# Shaping a nanobody against a Paragonimus dynein light chain

The target is a dynein light chain from Paragonimus, or possibly one domain of it: MQDNSSHELNSETAFIELNEMPVGMQADAVRFTVDAMNKNHDEGIVAAYVKRVFDRTYEPSWHCVVGRNFGSCVGHEGRSFTYFYLRENAVLLFKCG

The starting binder is a nanobody (VHH): DVQLVESGGGLVQPGGSLRLSCAASGDPYRFIKMGWYRQAPGKQRELVATIPSYGRTNYADSVKGRFTISRDNAKNTVYLQMNSLRPEDTAVYYCNADRLTVDGSEIDYWGQGTLVTVSS

Predicted complex (target, then binder):
Amino acid sequence: MQDNSSHELNSETAFIELNEMPVGMQADAVRFTVDAMNKNHDEGIVAAYVKRVFDRTYEPSWHCVVGRNFGSCVGHEGRSFTYFYLRENAVLLFKCG
Amino acid sequence: DVQLVESGGGLVQPGGSLRLSCAASGDPYRFIKMGWYRQAPGKQRELVATIPSYGRTNYADSVKGRFTISRDNAKNTVYLQMNSLRPEDTAVYYCNADRLTVDGSEIDYWGQGTLVTVSS
């Protein structure tokens, strides 16, 4: 059963590992991350941008981690968490504050 | 590239109503703030109303209680409902939208404007 599921996963260029966001918000997370990665390779700059734009778009306080290999354990507000892979990075984005 | 397109302007009698719309074309970015400004002949462009993606709207004192700004974040569209229109509301109305750049600065976009004429 690879047809529809694989097509959906690949059409966003992101592999969603765990998502607790509304679909529109999660789509924004991917789009903002793609835009930042297209303009800068530095994971810290990408994370800072995604966090800042989410704070301005969806109300603070958001937190973002971007990197190739990390462990994480976080508390977060309801419907305000996503964890996905994009290109060679894992992206963790959540609201807590 | 992003383009803002206003619509809904026209000629209306005093006391009438108009609804302006402004749609963003191009990139699906979410704007962090959208708003309306106006410029009457011989006057400086002035703020009418702003609406952030979240939080409070702001209105110029001259339009409070008569104008209502709203937005559809999913469509990058902002609206201005103008009620109880007066001759002094006659102006070209401009849509404005702000986006945050990766380097942390803000970029403003402006529409070409739509003319609102309130005359007896």
């Amino acid at each position: 059963m690879q047809d529809n599921s694989s097509h959906e996963l690949n059409s966003e260029t992101a592999f969603i590992e765990l998502n607790e966001m509304p679909v529109g918000m999660q789509a924004d997370a991917v789009r903002f991350t793609v835009d930042a990665m297209n303009k800068n390779h530095d994971e810290g700059i990408v994370a800072a941008y995604v966090k800042r734009v989410f704070d301005r778009t969806y109300e603070p306080s958001w937190h973002c981690v971007v990197g190739r290999n990390f462990g994480s354990c976080v508390g977060h507000e309801g419907r305000s968490f996503t964890y996905f892979y994009l290109r060679e990075n894992a992206v963790l984005l959540f609201k807590c504050g | 590239d992003v383009q803002l397109v206003e619509s809904g302007g026209g000629l209306v009698q005093p006391g009438g109503s108009l609804r302006l719309s402004c749609a963003a074309s191009g990139d699906p970015y979410r704007f962090i703030k959208m708003g309306w400004y106006r410029q009457a002949p011989g006057k400086q462009r002035e703020l009418v109303a702003t609406i952030p993606s979240y939080g409070r709207t702001n209105y110029a004192d001259s339009v409070k209680g008569r104008f209502t700004i709203s937005r559809d974040n999913a469509k990058n569209t902002v609206y201005l409902q103008m009620n109880s229109l007066r001759p002094e509301d006659t102006a070209v109305y401009y849509c404005n939208a702000d986006r945050l750049t990766v380097d942390g600065s803000e970029i403003d976009y402006w529409g070409q404007g739509t003319l609102v004429t309130v005359s007896s």

The target site is mostly helical. It includes nonpolar and aromatic residues (M25, F32, A36, I45, Y49, V53, Y58), acids (D28, D35, E59) and bases (R31, K39, R52, R56). Numbering runs sequentially along each chain, without an antibody scheme.

All structures and outcomes here are model predictions, untested by experiment. Each mutant is built on the current lead and compared with it. The first lead is the starting nanobody, for which no reliable binding pose emerges.

## R30→S and P52→K

Suppose R30→S in CDR1 and P52→K in CDR2 were present. Would the nanobody become a poorer binder? Yes, a poorer one, by prediction. Neither version settles into a dependable pose, so contacts cannot explain the loss.

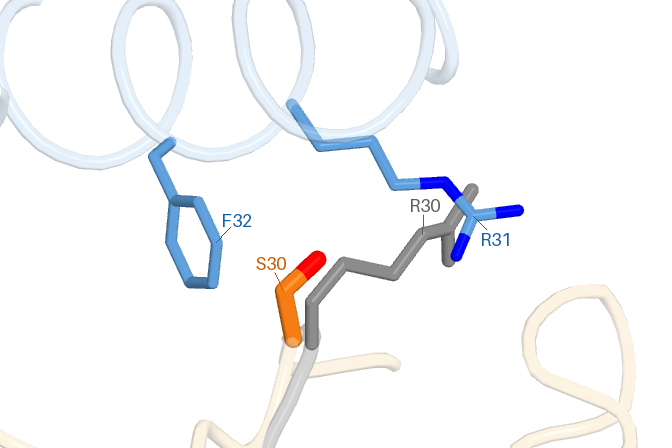
R30→S near target R31 and F32, with the old binder overlaid on the new pose; close-ups show old side chains gray, new ones orange and target residues blue. Throughout, dashed lines are the polar contacts of just the one model drawn; only those that persist from model to model count as bonds in the text.

## S53→T and Y54→K

Do S53→T and Y54→K in CDR2 improve binding? No, predicted binding is worse. The pair adds a methyl branch and trades an aromatic ring for a positive charge, but the pose remains too uncertain to interpret.

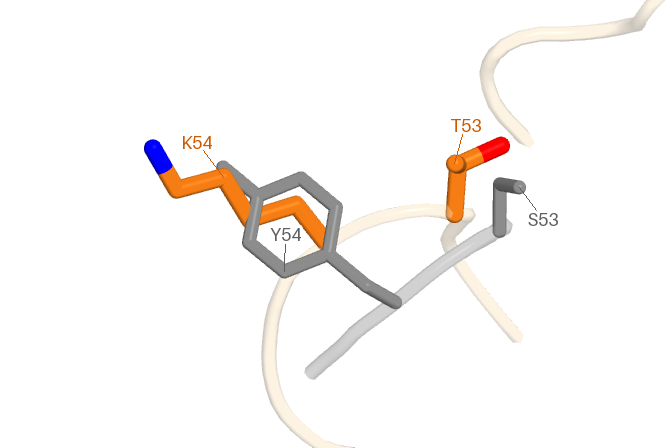
S53→T and Y54→K, overlaid, with no target residue near enough to draw.

## P28→I and R30→N

Is the CDR1 mutant with P28→I and R30→N a poorer binder than the current lead? Yes, it is predicted to be poorer. Again there is no trustworthy pose to show why.

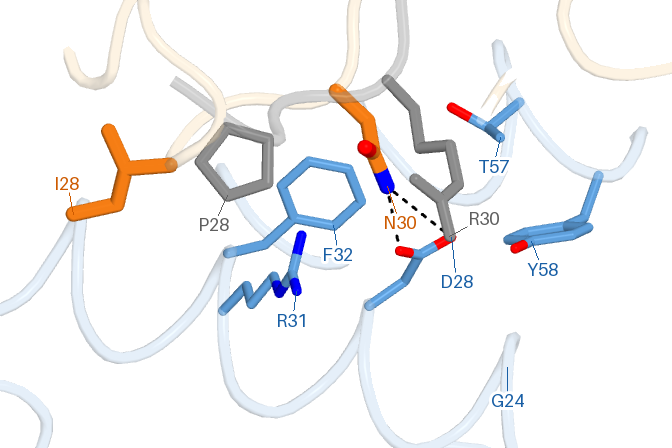
P28→I and R30→N with target D28, R31, F32 and Y58.

## R30→S and V102→I

Suppose R30→S were paired with V102→I in CDR3. Would binding suffer? No, it is predicted to improve, and both mutations carry forward.

A defined pose appears. Binder S30 lies against target R31 and F32 and hydrogen-bonds to D35, including through backbone. Binder I102 nestles against target A36, I45 and Y49. Removing an arginine beside target R31 may ease repulsion, while isoleucine may fill the nonpolar patch better than valine. Neither earns sole credit.

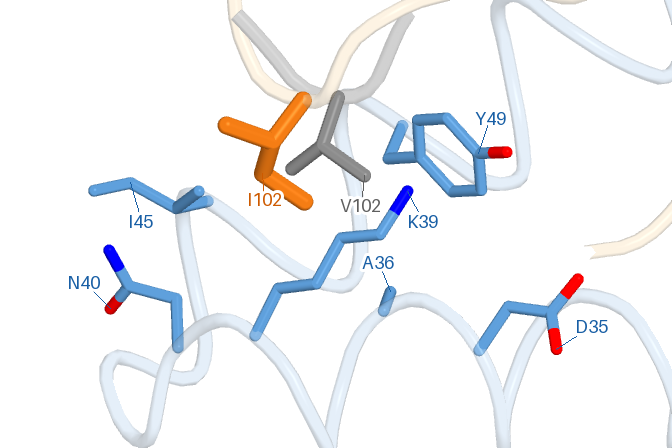
V102→I among target A36, K39, I45 and Y49.

## S30→N and Y54→S

Do S30→N and Y54→S strengthen binding? No, computed binding stays about the same, so the lead stands.

Binder N30 keeps serine's hydrogen bonds to target D35. Binder Y54 spreads over target P22, G24, M25 and Y58, whereas S54 touches G24 and hydrogen-bonds to Y58. New polar contact may offset the lost packing.

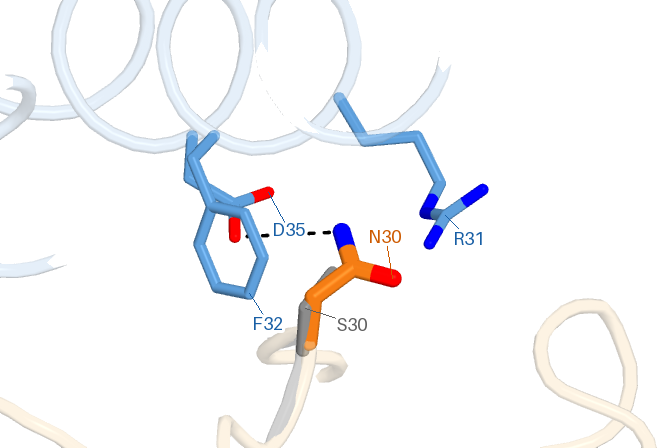
S30→N beside target R31, F32 and D35.

## S53→G

Is the S53→G mutant a poorer binder than the current lead? No, it is predicted to be better and becomes the lead.

Binder S53 hydrogen-bonds to target D28, while glycine only grazes T57 and Y58. Binder Y54 also loses target M25. However, binder R56 gains packing on target Y58 and a salt bridge to E59, and binder D98 pairs with the target's own R56. Dropping the side chain probably lets the loop seat more favorably.

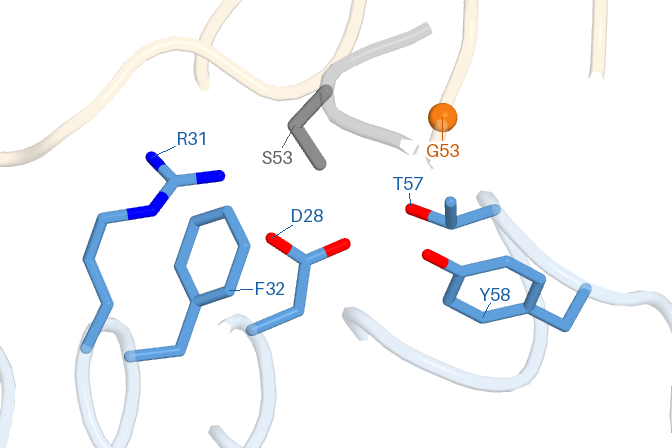
S53→G with target D28, T57 and Y58.

## L100→W and G104→W

Suppose CDR3 carried L100→W and G104→W. Would the nanobody bind less well? Yes, far less well in the prediction.

In the lead, binder L100 rests on target Y49, R52 and V53, with a backbone hydrogen bond to Y49, and binder G104 skims R52. The mutant has no reliable pose, suggesting that one or both bulky rings cannot fit.

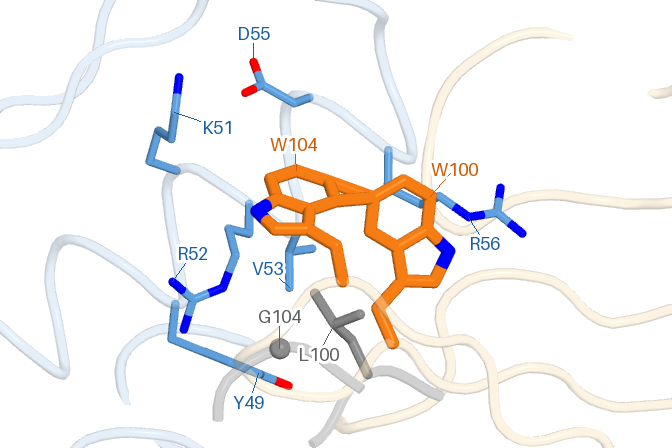
L100→W and G104→W overlaid on the earlier pose, near target Y49, R52, V53 and R56.

## F31→P and G53→S

Do F31→P in CDR1 and G53→S improve binding? No, modelled binding is far worse.

Binder F31 only brushes target R31 and F32, and binder G53 brushes T57 and Y58, yet the pose becomes uncertain. Restoring serine undoes an earlier gain and probably contributes; proline's share cannot be separated.

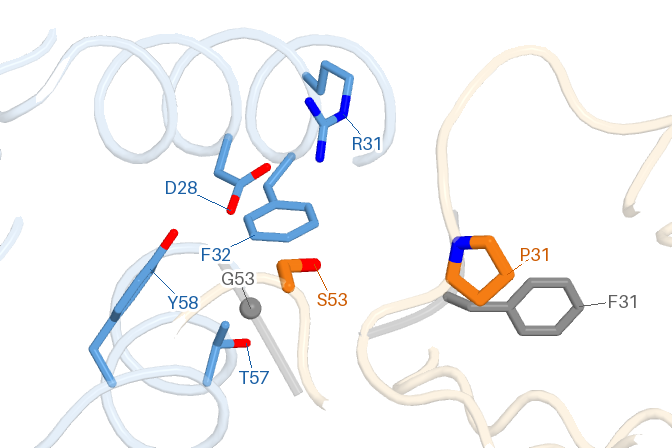
F31→P and G53→S with target D28, R31, F32, T57 and Y58.

## F31→M and I102→L

Is the mutant with F31→M and I102→L a poorer binder than the current lead? Yes, it is predicted to be far poorer.

No dependable pose survives. Leucine branches differently from isoleucine and may fit target A36, I45 and Y49 badly, although replacing the lightly touching binder F31 could also disturb CDR1.

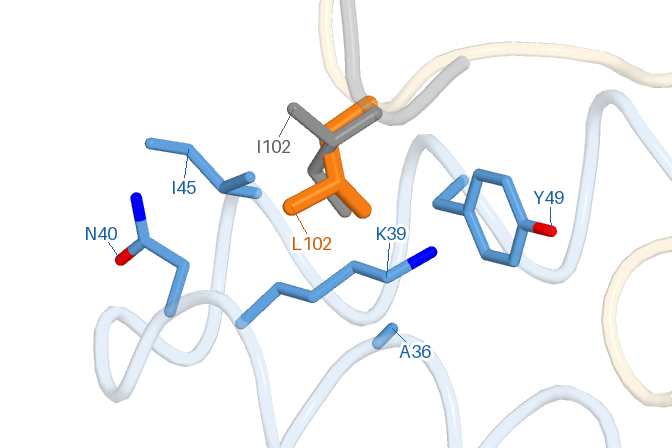
I102→L with target A36, I45 and Y49.

## P28→V

Suppose P28→V were present alone. Would binding weaken? Yes, it is expected to.

Neither residue holds a steady target contact, so the effect is probably through loop shape. Binder Y29 loses target K39, binder S30 loses target R31, and binder R99 approaches the like-charged K39. Binder Y54 regains target M25, apparently without compensating.

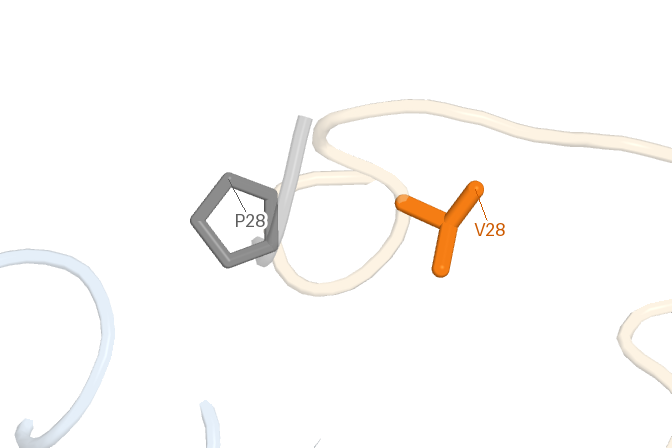
P28→V, overlaid, with no target residue close enough to show.

## P52→K

Does P52→K by itself improve binding? Yes, predicted binding rises, and the lysine is kept.

Binder P52 hardly reaches target T57, whereas K52 hydrogen-bonds to the backbone of target R56. Binder I32 and D98 lose their contacts with that arginine, but binder K33 also escapes its like charge. The new bond and reduced repulsion may outweigh the losses. The same mutation was part of a losing pair on the starting design, so context seems to matter.

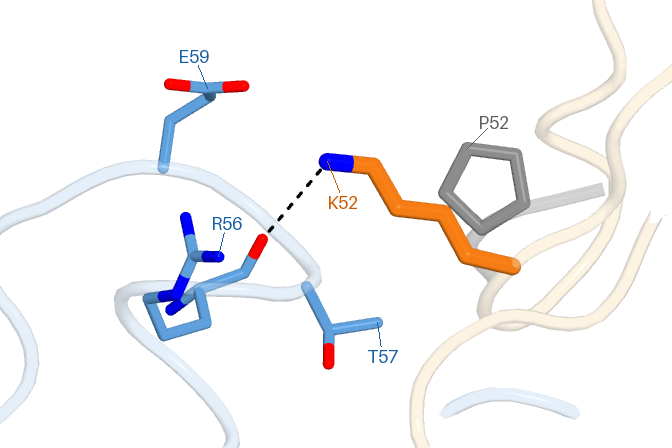
P52→K with target R56, T57 and E59.

## S30→N

Is the S30→N mutant a poorer binder than the current lead? No, it is predicted to be equivalent, and serine stays.

Both residues hydrogen-bond to target R31 and pack against R31 and F32. Asparagine gives up the bonds to D35, and binder Y29 leaves D35 too, while binder L100 gains packing on target Y49. Either small polar residue seems acceptable.

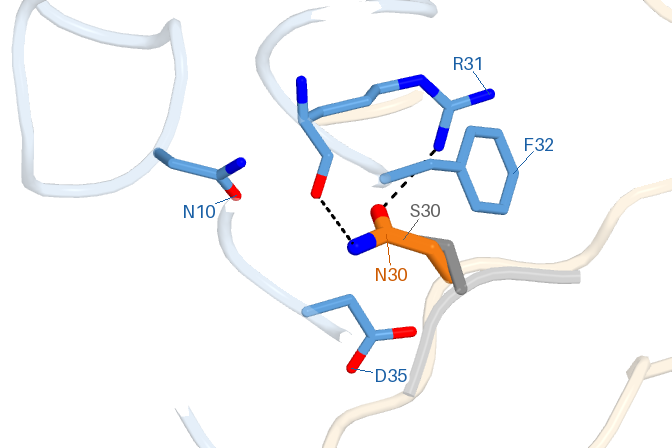
S30→N near target R31, F32 and D35.

## P28→G and F31→P

Suppose CDR1 carried P28→G and F31→P. Would the nanobody become a poorer binder? No, a better one in the model, and both mutations join the lead.

Binder G28 now grazes target D35 and K39, while P31 touches R31 and F32 as lightly as phenylalanine does. Binder D27 gains a backbone hydrogen bond to target K39, and binder Y29 leaves D35 and, along with L100, packs on Y49. Relocating the rigid proline may reshape the loop helpfully, though the two effects are inseparable.

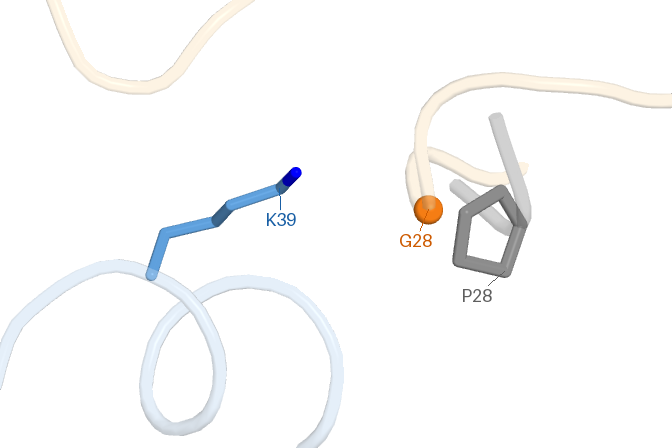
P28→G beside target K39.

## G55→E

Does G55→E in CDR2 strengthen binding? No, predicted binding is about the same, and the lead is unchanged.

Neither residue makes lasting target contact, so the added charge probably faces solvent. Binder Y54 gains packing on target M25 and a backbone hydrogen bond to D28, without clear benefit.

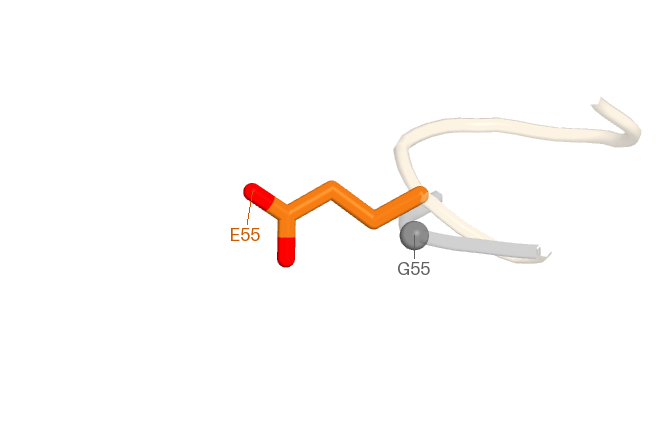
G55→E, with no target residue within drawing range.

## Y54→R and G104→D

Is the mutant with Y54→R and G104→D a poorer binder than the current lead? Yes, far poorer by prediction.

Binder Y54 covers target P22, G24 and Y58, with a backbone hydrogen bond to Y58, and binder G104 lies lightly against R52. The mutant lacks a convincing pose. Arginine may suit that largely nonpolar patch badly, or CDR3 may need glycine's flexibility.

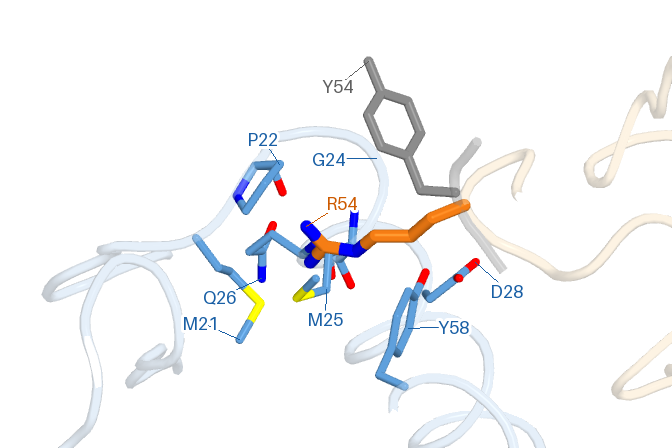
Y54→R overlaid on the earlier pose, near target P22, G24, M25 and Y58.

## L100→P and E106→S

Suppose CDR3 carried L100→P and E106→S. Would binding suffer? Yes, the predicted loss is large.

Binder P100 still touches target Y49 and V53 but loses R52 and the backbone bond to Y49, plausibly because proline has no amide hydrogen. Binder E106's salt bridge to target R56 becomes a hydrogen bond from serine. Binder D98 regains its bridge to R56, but binder D27 loses target K39 and S30 loses F32. Either mutation could drive the decline.

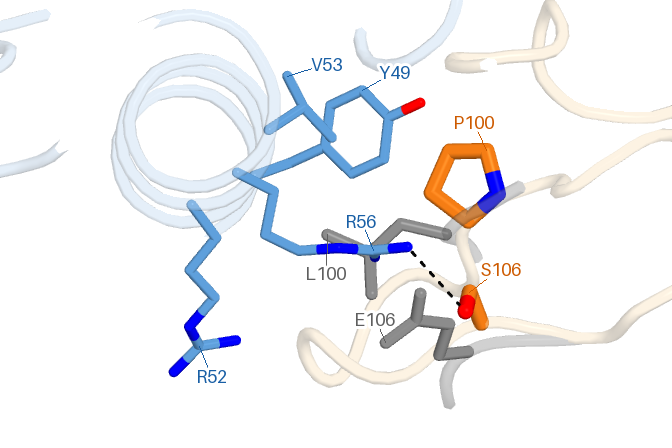
L100→P and E106→S with target Y49, R52, V53 and R56.

## R56→I and R99→I

Do the binder mutations R56→I in CDR2 and R99→I in CDR3 improve binding? Yes, computed binding goes up, and both are retained.

Binder I56 keeps the packing on target Y58 but gives up arginine's salt bridge to E59 and hydrogen bond to the T57 backbone. Position 99 has no steady contact either way. Contacts do not explain the gain; less positive charge near a site bearing several bases might.

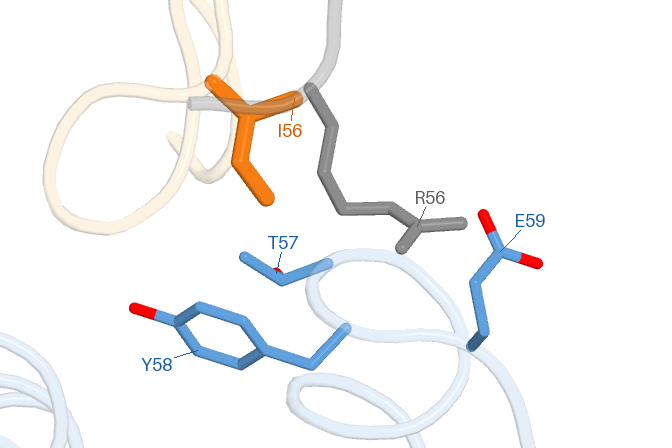
Binder R56→I with target T57, Y58 and E59.

## G53→A

Is the G53→A mutant a poorer binder than the current lead? Yes, it is predicted to be poorer.

Binder G53 skims target D28, T57 and Y58, and alanine adds only faint contact with R31 and F32. Since glycine also outperforms serine, this spot probably needs minimal bulk or glycine's backbone freedom.

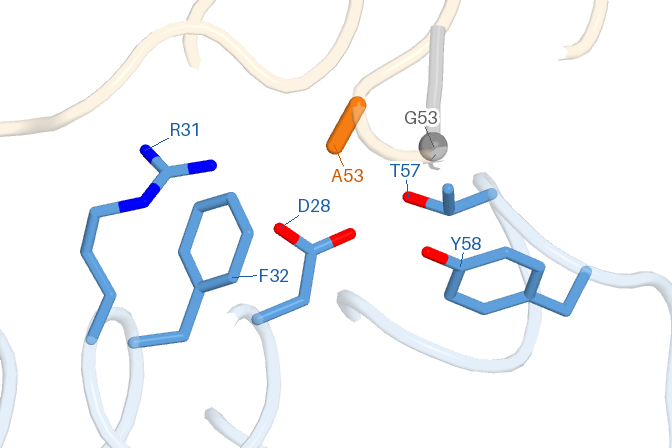
G53→A among target D28, R31, F32, T57 and Y58.

## Y29→M and Y54→W

Suppose Y29→M in CDR1 and Y54→W were present. Would binding weaken? No, it is expected to be about as good, and neither is adopted.

Binder M29 keeps tyrosine's contacts with target K39 and Y49 and adds D35. Binder W54 retains target P22, G24 and the backbone bond to Y58, but loses packing on M25 and Y58. The changes may roughly cancel.

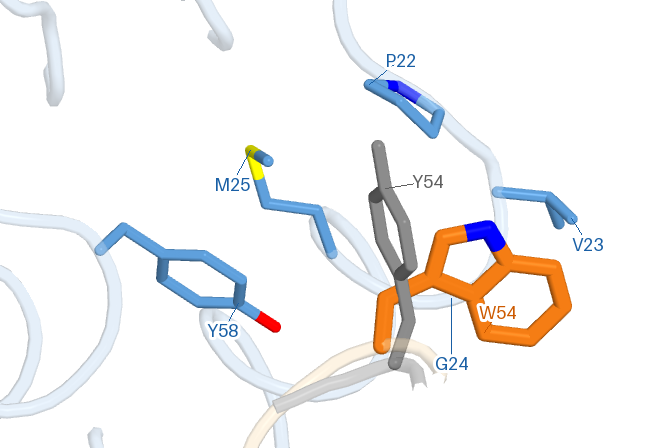
Y54→W with target P22, G24, M25 and Y58.

## What this target wants

The best design carries P28→G, R30→S, F31→P, P52→K, S53→G, R56→I, R99→I and V102→I. It has a confidently modelled interface and is predicted to bind far better than the start.

Its sequence is: DVQLVESGGGLVQPGGSLRLSCAASGDGYSPIKMGWYRQAPGKQRELVATIKGYGITNYADSVKGRFTISRDNAKNTVYLQMNSLRPEDTAVYYCNADILTIDGSEIDYWGQGTLVTVSS

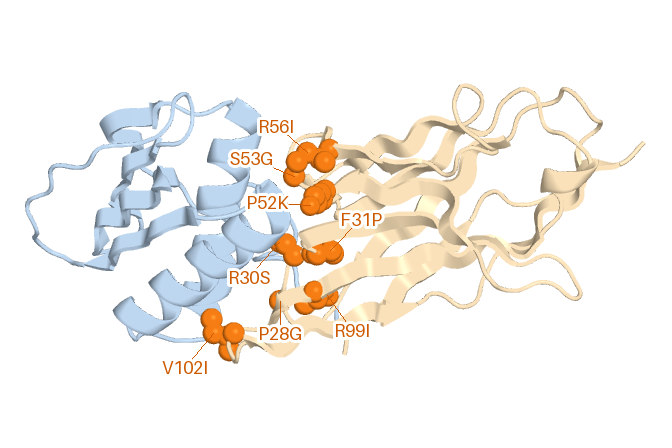
The final complex, with the target pale blue, the binder pale orange and side chains differing from the start as orange spheres.

In CDR3, the predictions favor aliphatic side chains: L100 on target Y49, R52 and V53, and I102 on target A36, K39, I45 and Y49. The binder's acidic D98 and E106 pair with target R56.

In CDR1, they favor a small polar residue at 30 facing target R31, F32 and D35, with G28 and P31 together. Binder D27 and Y29 engage target K39, and binder I32 packs on target F32 and V53.

In CDR2, they favor K52 reaching the backbone of target R56, and glycine at 53. Binder Y54 and I56 rest on target Y58, although serine and tryptophan at 54 are each tolerated in paired mutants.

The predictions argue against even small side chains at binder position 53 and against valine at 28. Tryptophan or proline at 100, leucine at 102, arginine at 54, serine at 106 and replacing G104 also warrant caution, though each appears only in a losing pair and may not be responsible.